Side-chain replacements in a minibinder against an LTD domain-containing protein

The target was an LTD domain-containing protein from Verrucomicrobiota.

Target sequence: MRPEQKHGIFSPWQFITILLVLSATGLIMNPDLLTYYAGKPDLLITEFLAENKTQLTDADGDFSDWIEIYNASEKTLSLAGWHLTDDFKNFRKWTFPHAQIGPGEFLLVWASGKNRTNWVDDLHTNFKLSTDGEYLALIKPNGRIAAHEYLPKYPKQKPDVSFGLNEEHFQEHRWLSKEPLRDYSFFGSPTPQSHNKGGSVTHKGLKQGNTAE

Starting binder sequence: MKSELTEEEKEELREGADELTVDLGKAGDVPVSLVFKRKEGTFEVTISKEPDEDTMIEILKNVKYIIHQIPYVL

Backbone model:
């Protein structure tokens, strides 16, 4: 039994009312703010592996952590100037070089700490992924708006089990999710550069941990 | 601005409080507070004076981060 379920169920998040003293004051806000508030996803972190023991190796032959970016839009997008971070207080922690990602395509970034911004097949962040869980986000070039984030942090990770966004949510990410407990799963067979299918649903039960894998 | 629930706020949530008030402090010179209403399942955010665009982005960022901490406490 999930002992906190009755006290902490927030599945009807869609009923969240934010009382803003500000009306739309007649000024057109920055388009990024409008997208942040009501937009559809363009780029997503669809999967990551925080403890790689036996999966893909990087070009050095190391079993490095990795992060998978997906382009959910219908356009080729430039990643130049976008950021990845594991720190809510540092949205510019690591910055993509020139790179493009086509519609429906995936891009793998090694979260190895090696800090490589060479071409698309050898990208490495300057940070690694905590197995205990931490903030993780993809940040727009302005360095202020997260396009996708794991809030407040992703759960404790397991060796060779990836975590990510279920395929049915690739097109429905919004500022607040209707059912945040069901958006993500552990994947016992990590699927880098492909859609995430067959994952286990993670339910809220944080004090008991995840039992679905 | 405040981005983490305090241990006192977390304990209040664990004890089943019907409402939790969180003073988020100021974004620039703009005071911000949040009220979680358990029975309604709603968050009410009060922004005491009109922020500029950059300040509003900061407010929304921190409000979202605080809101998402609550399920993990309960």
């Amino acid at each position: 039994m999930r002992p906190e379920q009755k006290h902490g169920i927030f599945s009807p998040w869609q009923f969240i009312t934010i009382l803003l003293v500000l009306s739309a004051t007649g000024l057109i806000m920055n388009p990024d703010l409008l997208t942040y508030y009501a937009g559809k996803p363009d780029l997503l972190i669809t999967e990551f592996l925080a403890e790689n023991k036996t999966q893909l190796t990087d070009a050095d032959g190391d079993f490095s952590d990795w992060i998978e970016i997906y382009n959910a839009s219908e356009k080729t997008l430039s990643l130049a100037g976008w950021h990845l971070t594991d720190d809510f207080k540092n949205f510019r922690k690591w910055t993509f070089p020139h790179a493009q990602i086509g519609p429906g395509e995936f891009l793998l970034v090694w979260a190895s700490g090696k800090n490589r911004t060479n071409w698309v097949d050898d990208l490495h962040t300057n940070f690694k992924l905590s197995t205990d869980g931490e903030y993780l986000a993809l940040i727009k070039p302005n360095g202020r708006i997260a396009a996708h984030e794991y809030l407040p942090k992703y759960p404790k990770q397991k060796p060779d089990v990836s975590f990510g966004l279920n395929e049915e949510h690739f097109q429905e990410h919004r500022w607040l999710s209707k059912e945040p407990l069901r958006d993500y799963s552990f994947f016992g067979s990590p699927t880098p550069q492909s859609h995430n299918k067959g994952g286990s649903v993670t339910h809220k039960g944080l004090k008991q941990g995840n039992t679905a894998e | 601005m405040k981005s983490e629930l305090t241990e006192e706020e977390k304990e209040e949530l664990r004890e089943g409080a019907d409402e939790l008030t969180v003073d988020l402090g100021k974004a620039g010179d703009v005071p911000v507070s949040l009220v979680f209403k358990r029975k309604e399942g709603t968050f009410e955010v009060t922004i005491s004076k009109e922020p500029d665009e950059d300040t509003m982005i900061e407010i929304l960022k921190n409000v979202k981060y605080i809101i998402h901490q609550i399920p993990y406490v309960l």

All structures and binding effects here are computed estimates that experiments would have to confirm.

The predicted outcome of Glu53→Asp and Pro71→Glu, both in the binder's second helix, was a loss of binding relative to the starting design. Asp53 formed a hydrogen bond to target Asn30, where Glu53 had only grazed target Leu33. However, Pro71 had rested against target Phe10, and in the shifted complex Glu71 scarcely reached target Lys178. Losing that nonpolar contact may have outweighed the new bond. The starting design was kept.

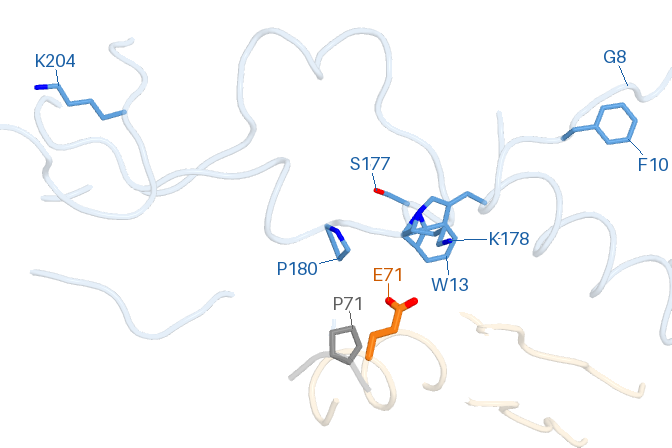
Pro71→Glu, with the old side chain gray, the new one orange, and target residues including Phe10 and Lys178 blue. Only one of the repeated predictions is pictured each time, with dashes for its possible hydrogen bonds; the text goes by what most predictions agree on, which may be fewer bonds.

The next variant carried Ile47→Met, Glu50→Leu, His68→Phe and Pro71→Leu; relative to the best design so far, predicted binding deteriorated sharply. The complex could not be modelled reliably. In the second helix, His68 had lain against target Leu151 and Leu176, and Pro71 against target Phe10, while the other two positions had made little contact. The helix replacements were thus plausible causes, though neither was isolated.

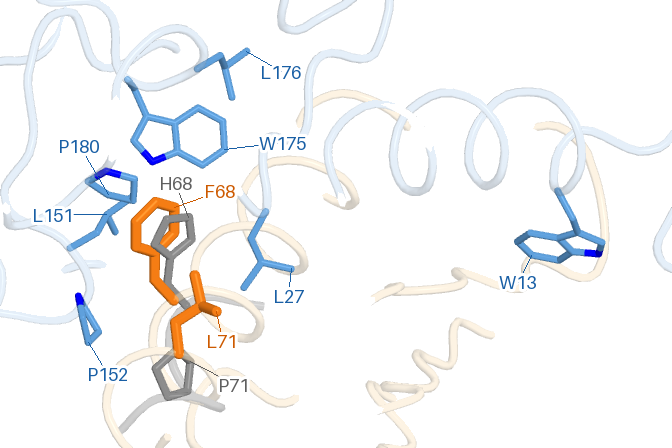
His68→Phe and Pro71→Leu, with target Leu151, Trp175, Leu176 and Pro180.

There was reason to expect that Phe43→Trp with Tyr65→Trp made binding much weaker. Phe43, on the binder's third strand, had touched target Ile16, and Tyr65, on the second helix, had nestled among target Phe88, Tyr135, Leu151 and Pro152. No dependable bound arrangement emerged, perhaps because tryptophan's larger ring system did not fit one of these sites.

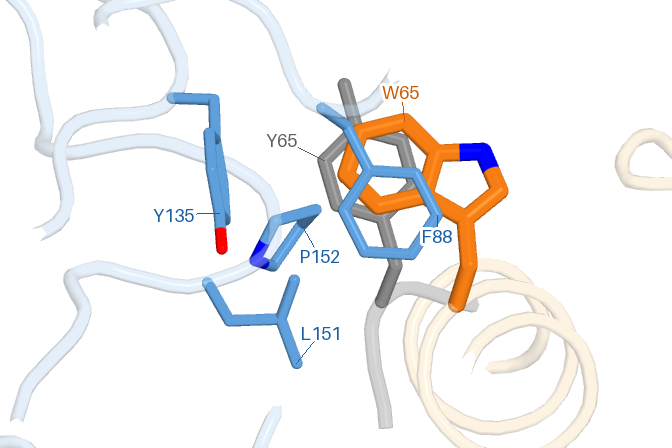
Tyr65→Trp, with target Phe88, Tyr135, Leu151 and Pro152.

With Gln69→Leu and Tyr72→Phe in place, the target was predicted to be engaged far worse than by the best design so far. Both original residues had met target Pro152 from the end of the second helix. The replacements removed polar groups while roughly preserving size, but the binder's placement became too uncertain for contacts to explain the loss.

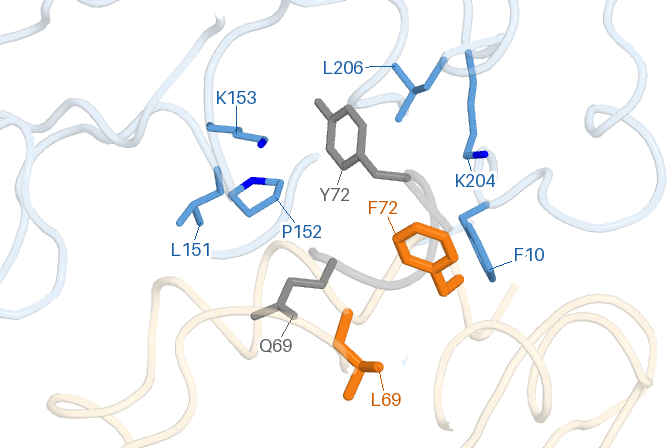
Gln69→Leu and Tyr72→Phe, laid onto the earlier design's pose, with target Pro152 and Lys153.

Owing to Arg38→Glu, Gly41→Phe, Lys61→Arg and Tyr65→Lys, the modelled complex weakened. On the third strand, Phe41 reached target Pro12, and in the helix Arg61 added hydrogen bonds with target Tyr36 and Phe88. Loop position 38 stayed out of contact. Against these gains, Lys65 lacked the tyrosine's contact with target Tyr135, and binder Ile57 and Leu60 parted from target Ile145 and Tyr37. The shift also brought binder Glu53 near target Asp32, so repulsion between like charges may have compounded the poorer packing.

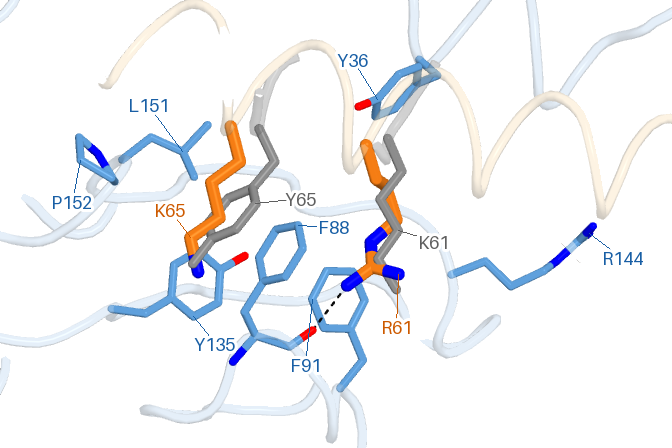
Tyr65→Lys and Lys61→Arg, with target Tyr36, Phe88, Phe91 and Tyr135.

The binder bearing Lys61→Arg and Tyr72→Glu was predicted to stick to the target worse than the best design so far. Like lysine, Arg61 lay against target Phe88 and Phe91, and it added a hydrogen bond to the Phe88 backbone. Glu72, however, gave up the contact with target Pro152, and binder Leu60 left target Trp175. The added hydrogen bonding apparently did not repay the lost packing.

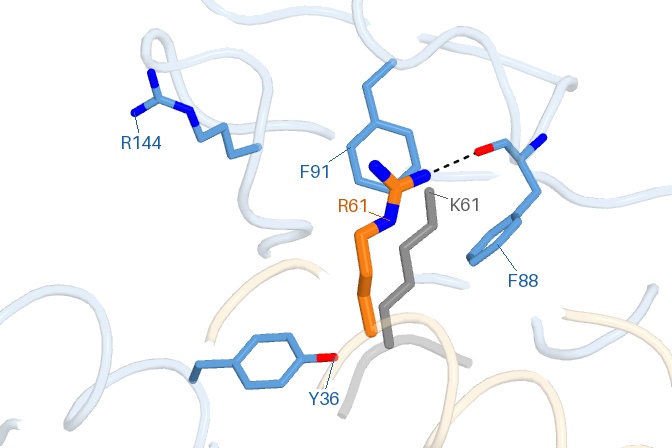
Lys61→Arg, with target Tyr36, Phe88, Phe91 and Arg144.

The computed outcome of Arg14→Met, Lys61→Glu, Ile70→Val and Val73→Leu was a large loss of binding, with no trustworthy model of the complex. Of these helical residues, only Lys61 had touched the target consistently. Glutamate is shorter and oppositely charged, and probably suited the rings of target Phe88 and Phe91 poorly, although the other replacements could have disturbed the binder's fold.

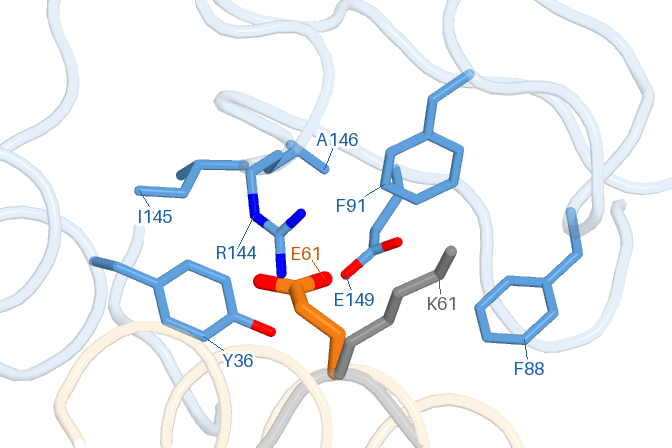
Lys61→Glu, laid onto the earlier design's pose, with target Phe88, Phe91 and Glu149.

Another variant combined Phe43→Asn and Lys64→Ile; predicted binding deteriorated greatly. From the second helix, Lys64 had formed a salt bridge with target Glu149, leaned on target Leu151 and Trp175, and donated a hydrogen bond to the Trp175 backbone. Isoleucine can supply neither polar interaction, and asparagine is a poor partner for nonpolar target Ile16. Either change might explain why no clear binding mode was found.

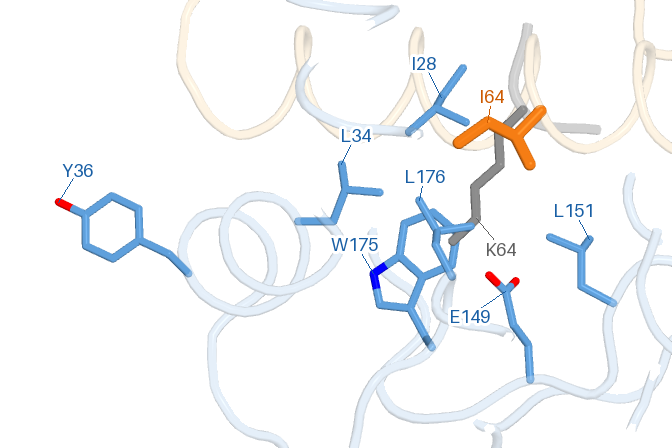
Lys64→Ile, with target Glu149, Leu151 and Trp175.

There was reason to expect that Phe43→Ile, Pro51→Ile, Lys64→Arg and Tyr65→Val together made binding much weaker. The binder could not be placed with any certainty. Arginine retained the charge that had paired with target Glu149, though in a different shape, while valine was probably too small to span the site of binder Tyr65. The individual effects could not be separated.

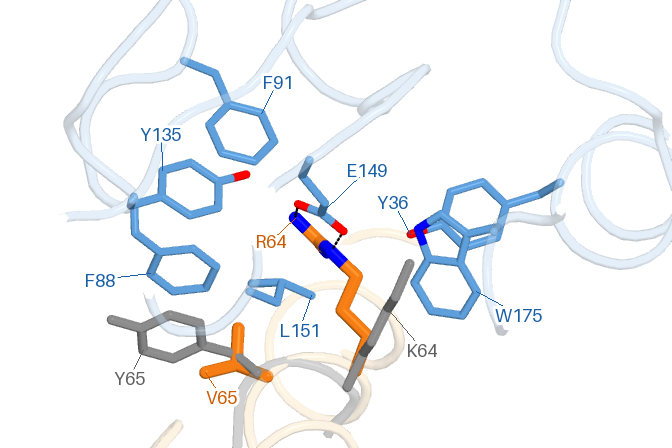
Lys64→Arg and Tyr65→Val, with target Phe88, Tyr135, Glu149 and Trp175.

With Pro51→Leu, Asn62→Leu, Tyr65→Phe and Leu74→Lys in place, predicted engagement of the target was far worse, and the bound geometry was unresolved. Loop residues Pro51 and Leu74 had made no lasting contact, whereas Asn62 and Tyr65 had both met target Phe88. Removing their polar groups may have mattered, but this remained untested on its own. The starting design was still the best so far.

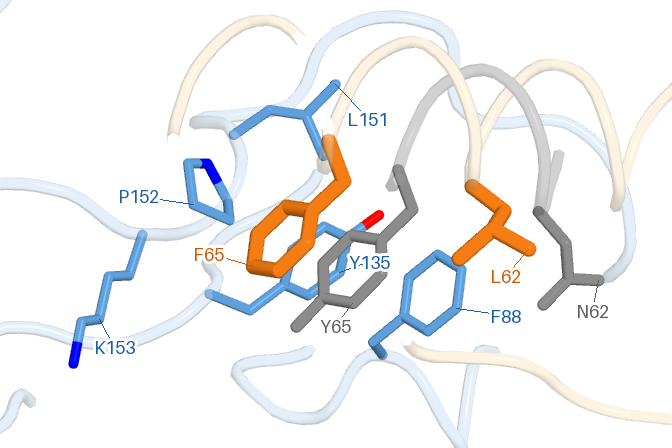
Tyr65→Phe and Asn62→Leu, laid onto the earlier design's pose, with target Phe88 and Tyr135.

Owing to Phe43→Leu and Asn62→Tyr, the modelled complex strengthened. Leu43 kept the contact with target Ile16 and, as the binder shifted, formed backbone hydrogen bonds with target Thr17 and Leu19, as neighbouring strands do in a sheet. Tyr62 stayed against target Phe88 and also reached target Lys89, while binder Lys61 gained a hydrogen bond to the target Phe88 backbone. Strand pairing and the larger aromatic surface may both have helped. Both replacements were carried forward.

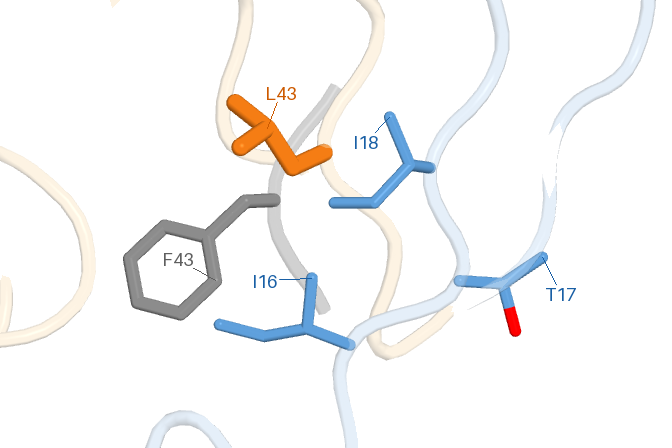
Phe43→Leu, with target Ile16, Thr17 and Ile18.

The binder bearing Leu43→Phe and Lys64→Pro was predicted to stick far worse than this new best design, and it had no well-defined position on the target. Phenylalanine merely restored the starting residue, so proline was the likelier cause. It removed the charge that paired with target Glu149 and, lacking a backbone amide hydrogen, probably disrupted the second helix.

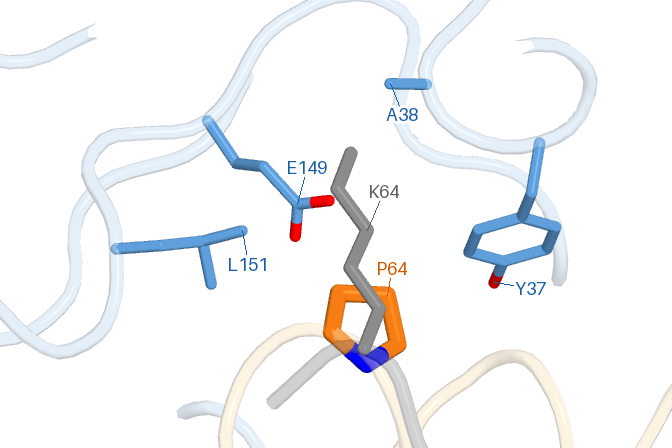
Lys64→Pro, laid onto the earlier design's pose, with target Glu149 and Leu151.

The predicted outcome of Glu44→Ile, Ile47→Phe, Ile57→Trp and Tyr65→Phe was a large loss of binding. On the strand, position 44 moved from target Leu19 to Val21, and Phe47 still touched target Leu22 but lost the backbone hydrogen bonds to target Val21 and Ser23. In the helix, position 57 lost target Tyr37 and position 65 lost target Tyr135. The bulkier residues may have pried the paired strands apart, and a new salt bridge from binder Glu53 to target Arg144 did not compensate.

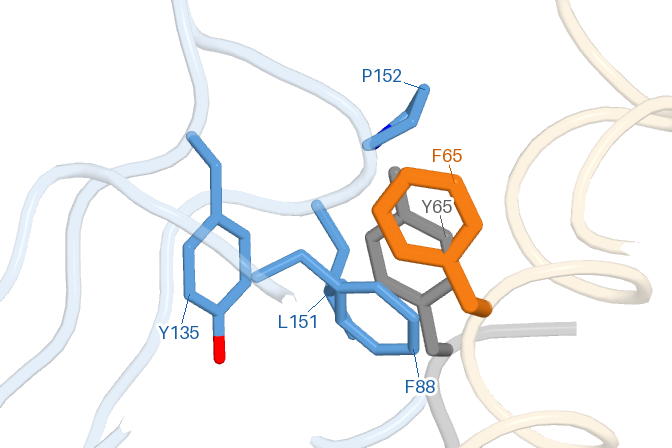
Tyr65→Phe, with target Phe88, Tyr135, Leu151 and Pro152.

The next variant carried Arg14→Met, Thr46→Ile, Pro51→Arg and Leu74→Ile; relative to the best design so far, predicted binding deteriorated. At the binder's tip, Ile74 gained a backbone hydrogen bond with target Gly8 and contact with target Leu181. Met14 and Ile46 only brushed the target, and position 51 lost a faint touch on target Leu22. The contacts, mostly gains, did not explain the result.

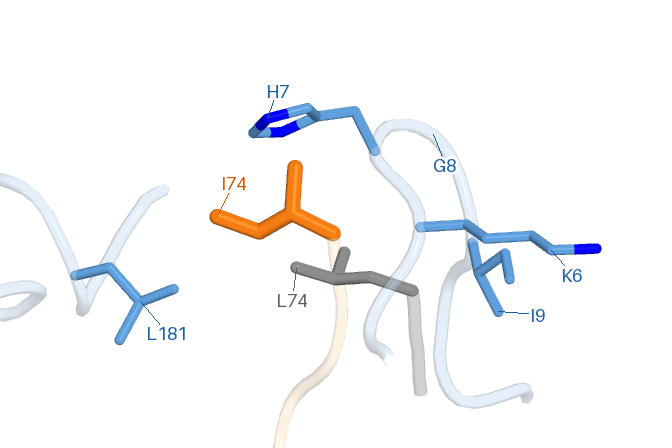
Leu74→Ile, with the old binder laid onto the new pose, beside target Gly8 and Leu181.

There was reason to expect that Gly41→Tyr, Leu43→Phe, Ile47→Leu and Asp52→Ser made binding stronger. Where glycine had only skimmed the target, Tyr41 lay against target Ile16 and Lys178, plausibly filling empty space. Phe43 kept target Ile16 and the backbone bond to Leu19, though not that to Thr17. Leu47 preserved the pairing with target Val21 and Ser23 and the contact with Leu22, and loop residue Ser52 stayed clear of the target. No single replacement could be credited, and all four were carried forward.

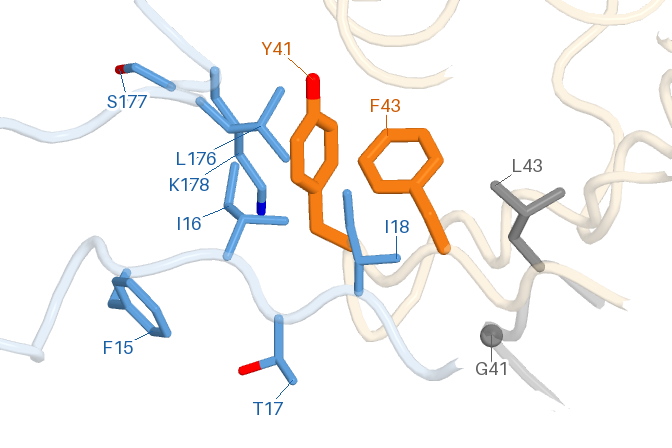
Leu43→Phe and Gly41→Tyr, with target Ile16, Thr17, Ile18 and Lys178.

With Glu44→Lys and Tyr65→Asp in place, the target was predicted to be engaged far worse than by that design. No credible complex was obtained. Aspartate put a short, charged group where a ring had met target Phe88, Leu151 and Pro152, a largely nonpolar patch that would probably repay its loss of water poorly. Reversing the charge at binder position 44, beside target Leu19, may also have contributed.

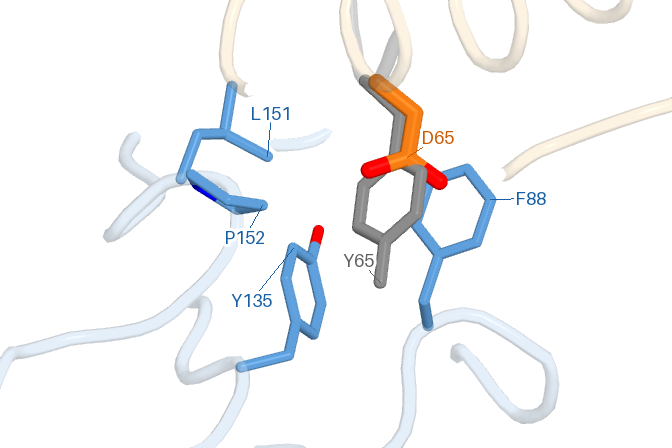
Tyr65→Asp, laid onto the earlier design's pose, with target Phe88, Leu151 and Pro152.

Owing to Leu47→Val and Tyr62→Gly, the modelled complex weakened greatly. Val47 left its partners on the target strand and merely grazed target Gln14, while Gly62 had no side chain to offer target Phe88. Binder Phe43 and Val45 also lost their backbone bonds to target Leu19, suggesting that the strand pairing had come undone well beyond the replaced residue.

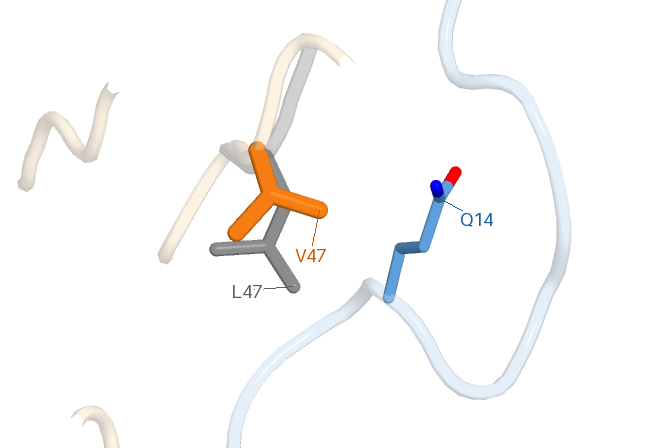
Leu47→Val, with the old binder laid onto the new pose, beside target Gln14.

The binder bearing Leu47→Met and Tyr62→Asn was predicted to stick far worse than the best design so far. Asn62 still touched target Phe88, but Met47 made no persistent contact, and the backbone bonds from binder Phe43 and Val45 to the target strand disappeared. Flexible methionine may have anchored the strand less well than leucine, although the loss of the tyrosine could also have shifted the binder.

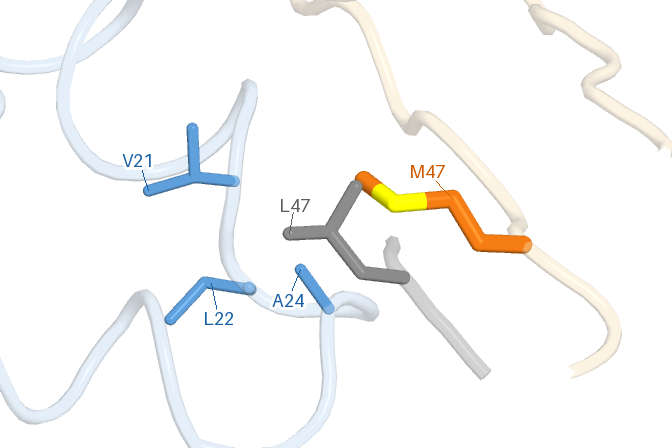
Leu47→Met, with target Val21, Leu22 and Ala24.

The best design overall carried Gly41→Tyr, Ile47→Leu, Asp52→Ser and Asn62→Tyr, with position 43 back at phenylalanine. It was predicted to bind far better than the starting design, and its interface was modelled with confidence.

Final binder sequence: MKSELTEEEKEELREGADELTVDLGKAGDVPVSLVFKRKEYTFEVTLSKEPSEDTMIEILKYVKYIIHQIPYVL

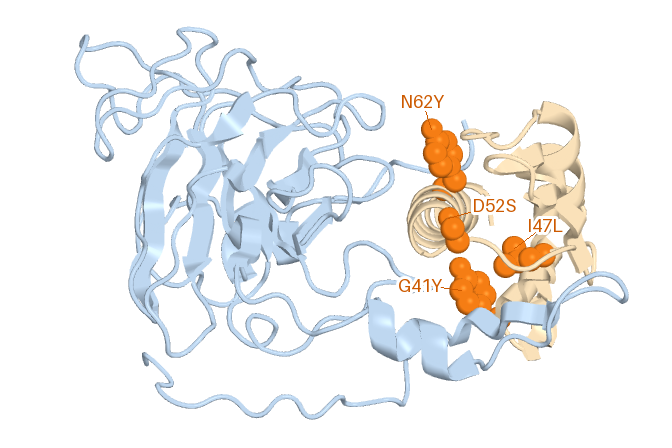
The whole final complex, with the target pale blue, the binder pale orange, and side chains that differ from the start as orange spheres.

The predictions favored a binder that held this target with both a strand and a helix. The third strand paired its backbone with target Leu19, Val21 and Ser23 through binder positions 43, 45 and 47. The better designs had phenylalanine or leucine at 43, against target Ile16, and leucine or isoleucine at 47, against target Leu22. The best also had tyrosine at 41.

On the second helix, the predictions favored aliphatic Ile57 and Leu60 against target Tyr37, Lys61 and Tyr62 against target Phe88, and Lys64 paired with target Glu149. Binder Tyr65 and His68 covered the nonpolar surface around target Leu151, with Gln69 and Tyr72 beside target Pro152. Every variant that replaced binder Lys61, Lys64 or Tyr65 fared worse, even with a similar residue. Also disfavored were variants with proline within the helix at 64, acidic residues at 61, 65, 71 or 72, or methionine, valine or phenylalanine at 47. Because replacements always came in groups, these preferences are inferences, but they argue for preserving the strand pairing and central helix contacts before adding new ones at the edges.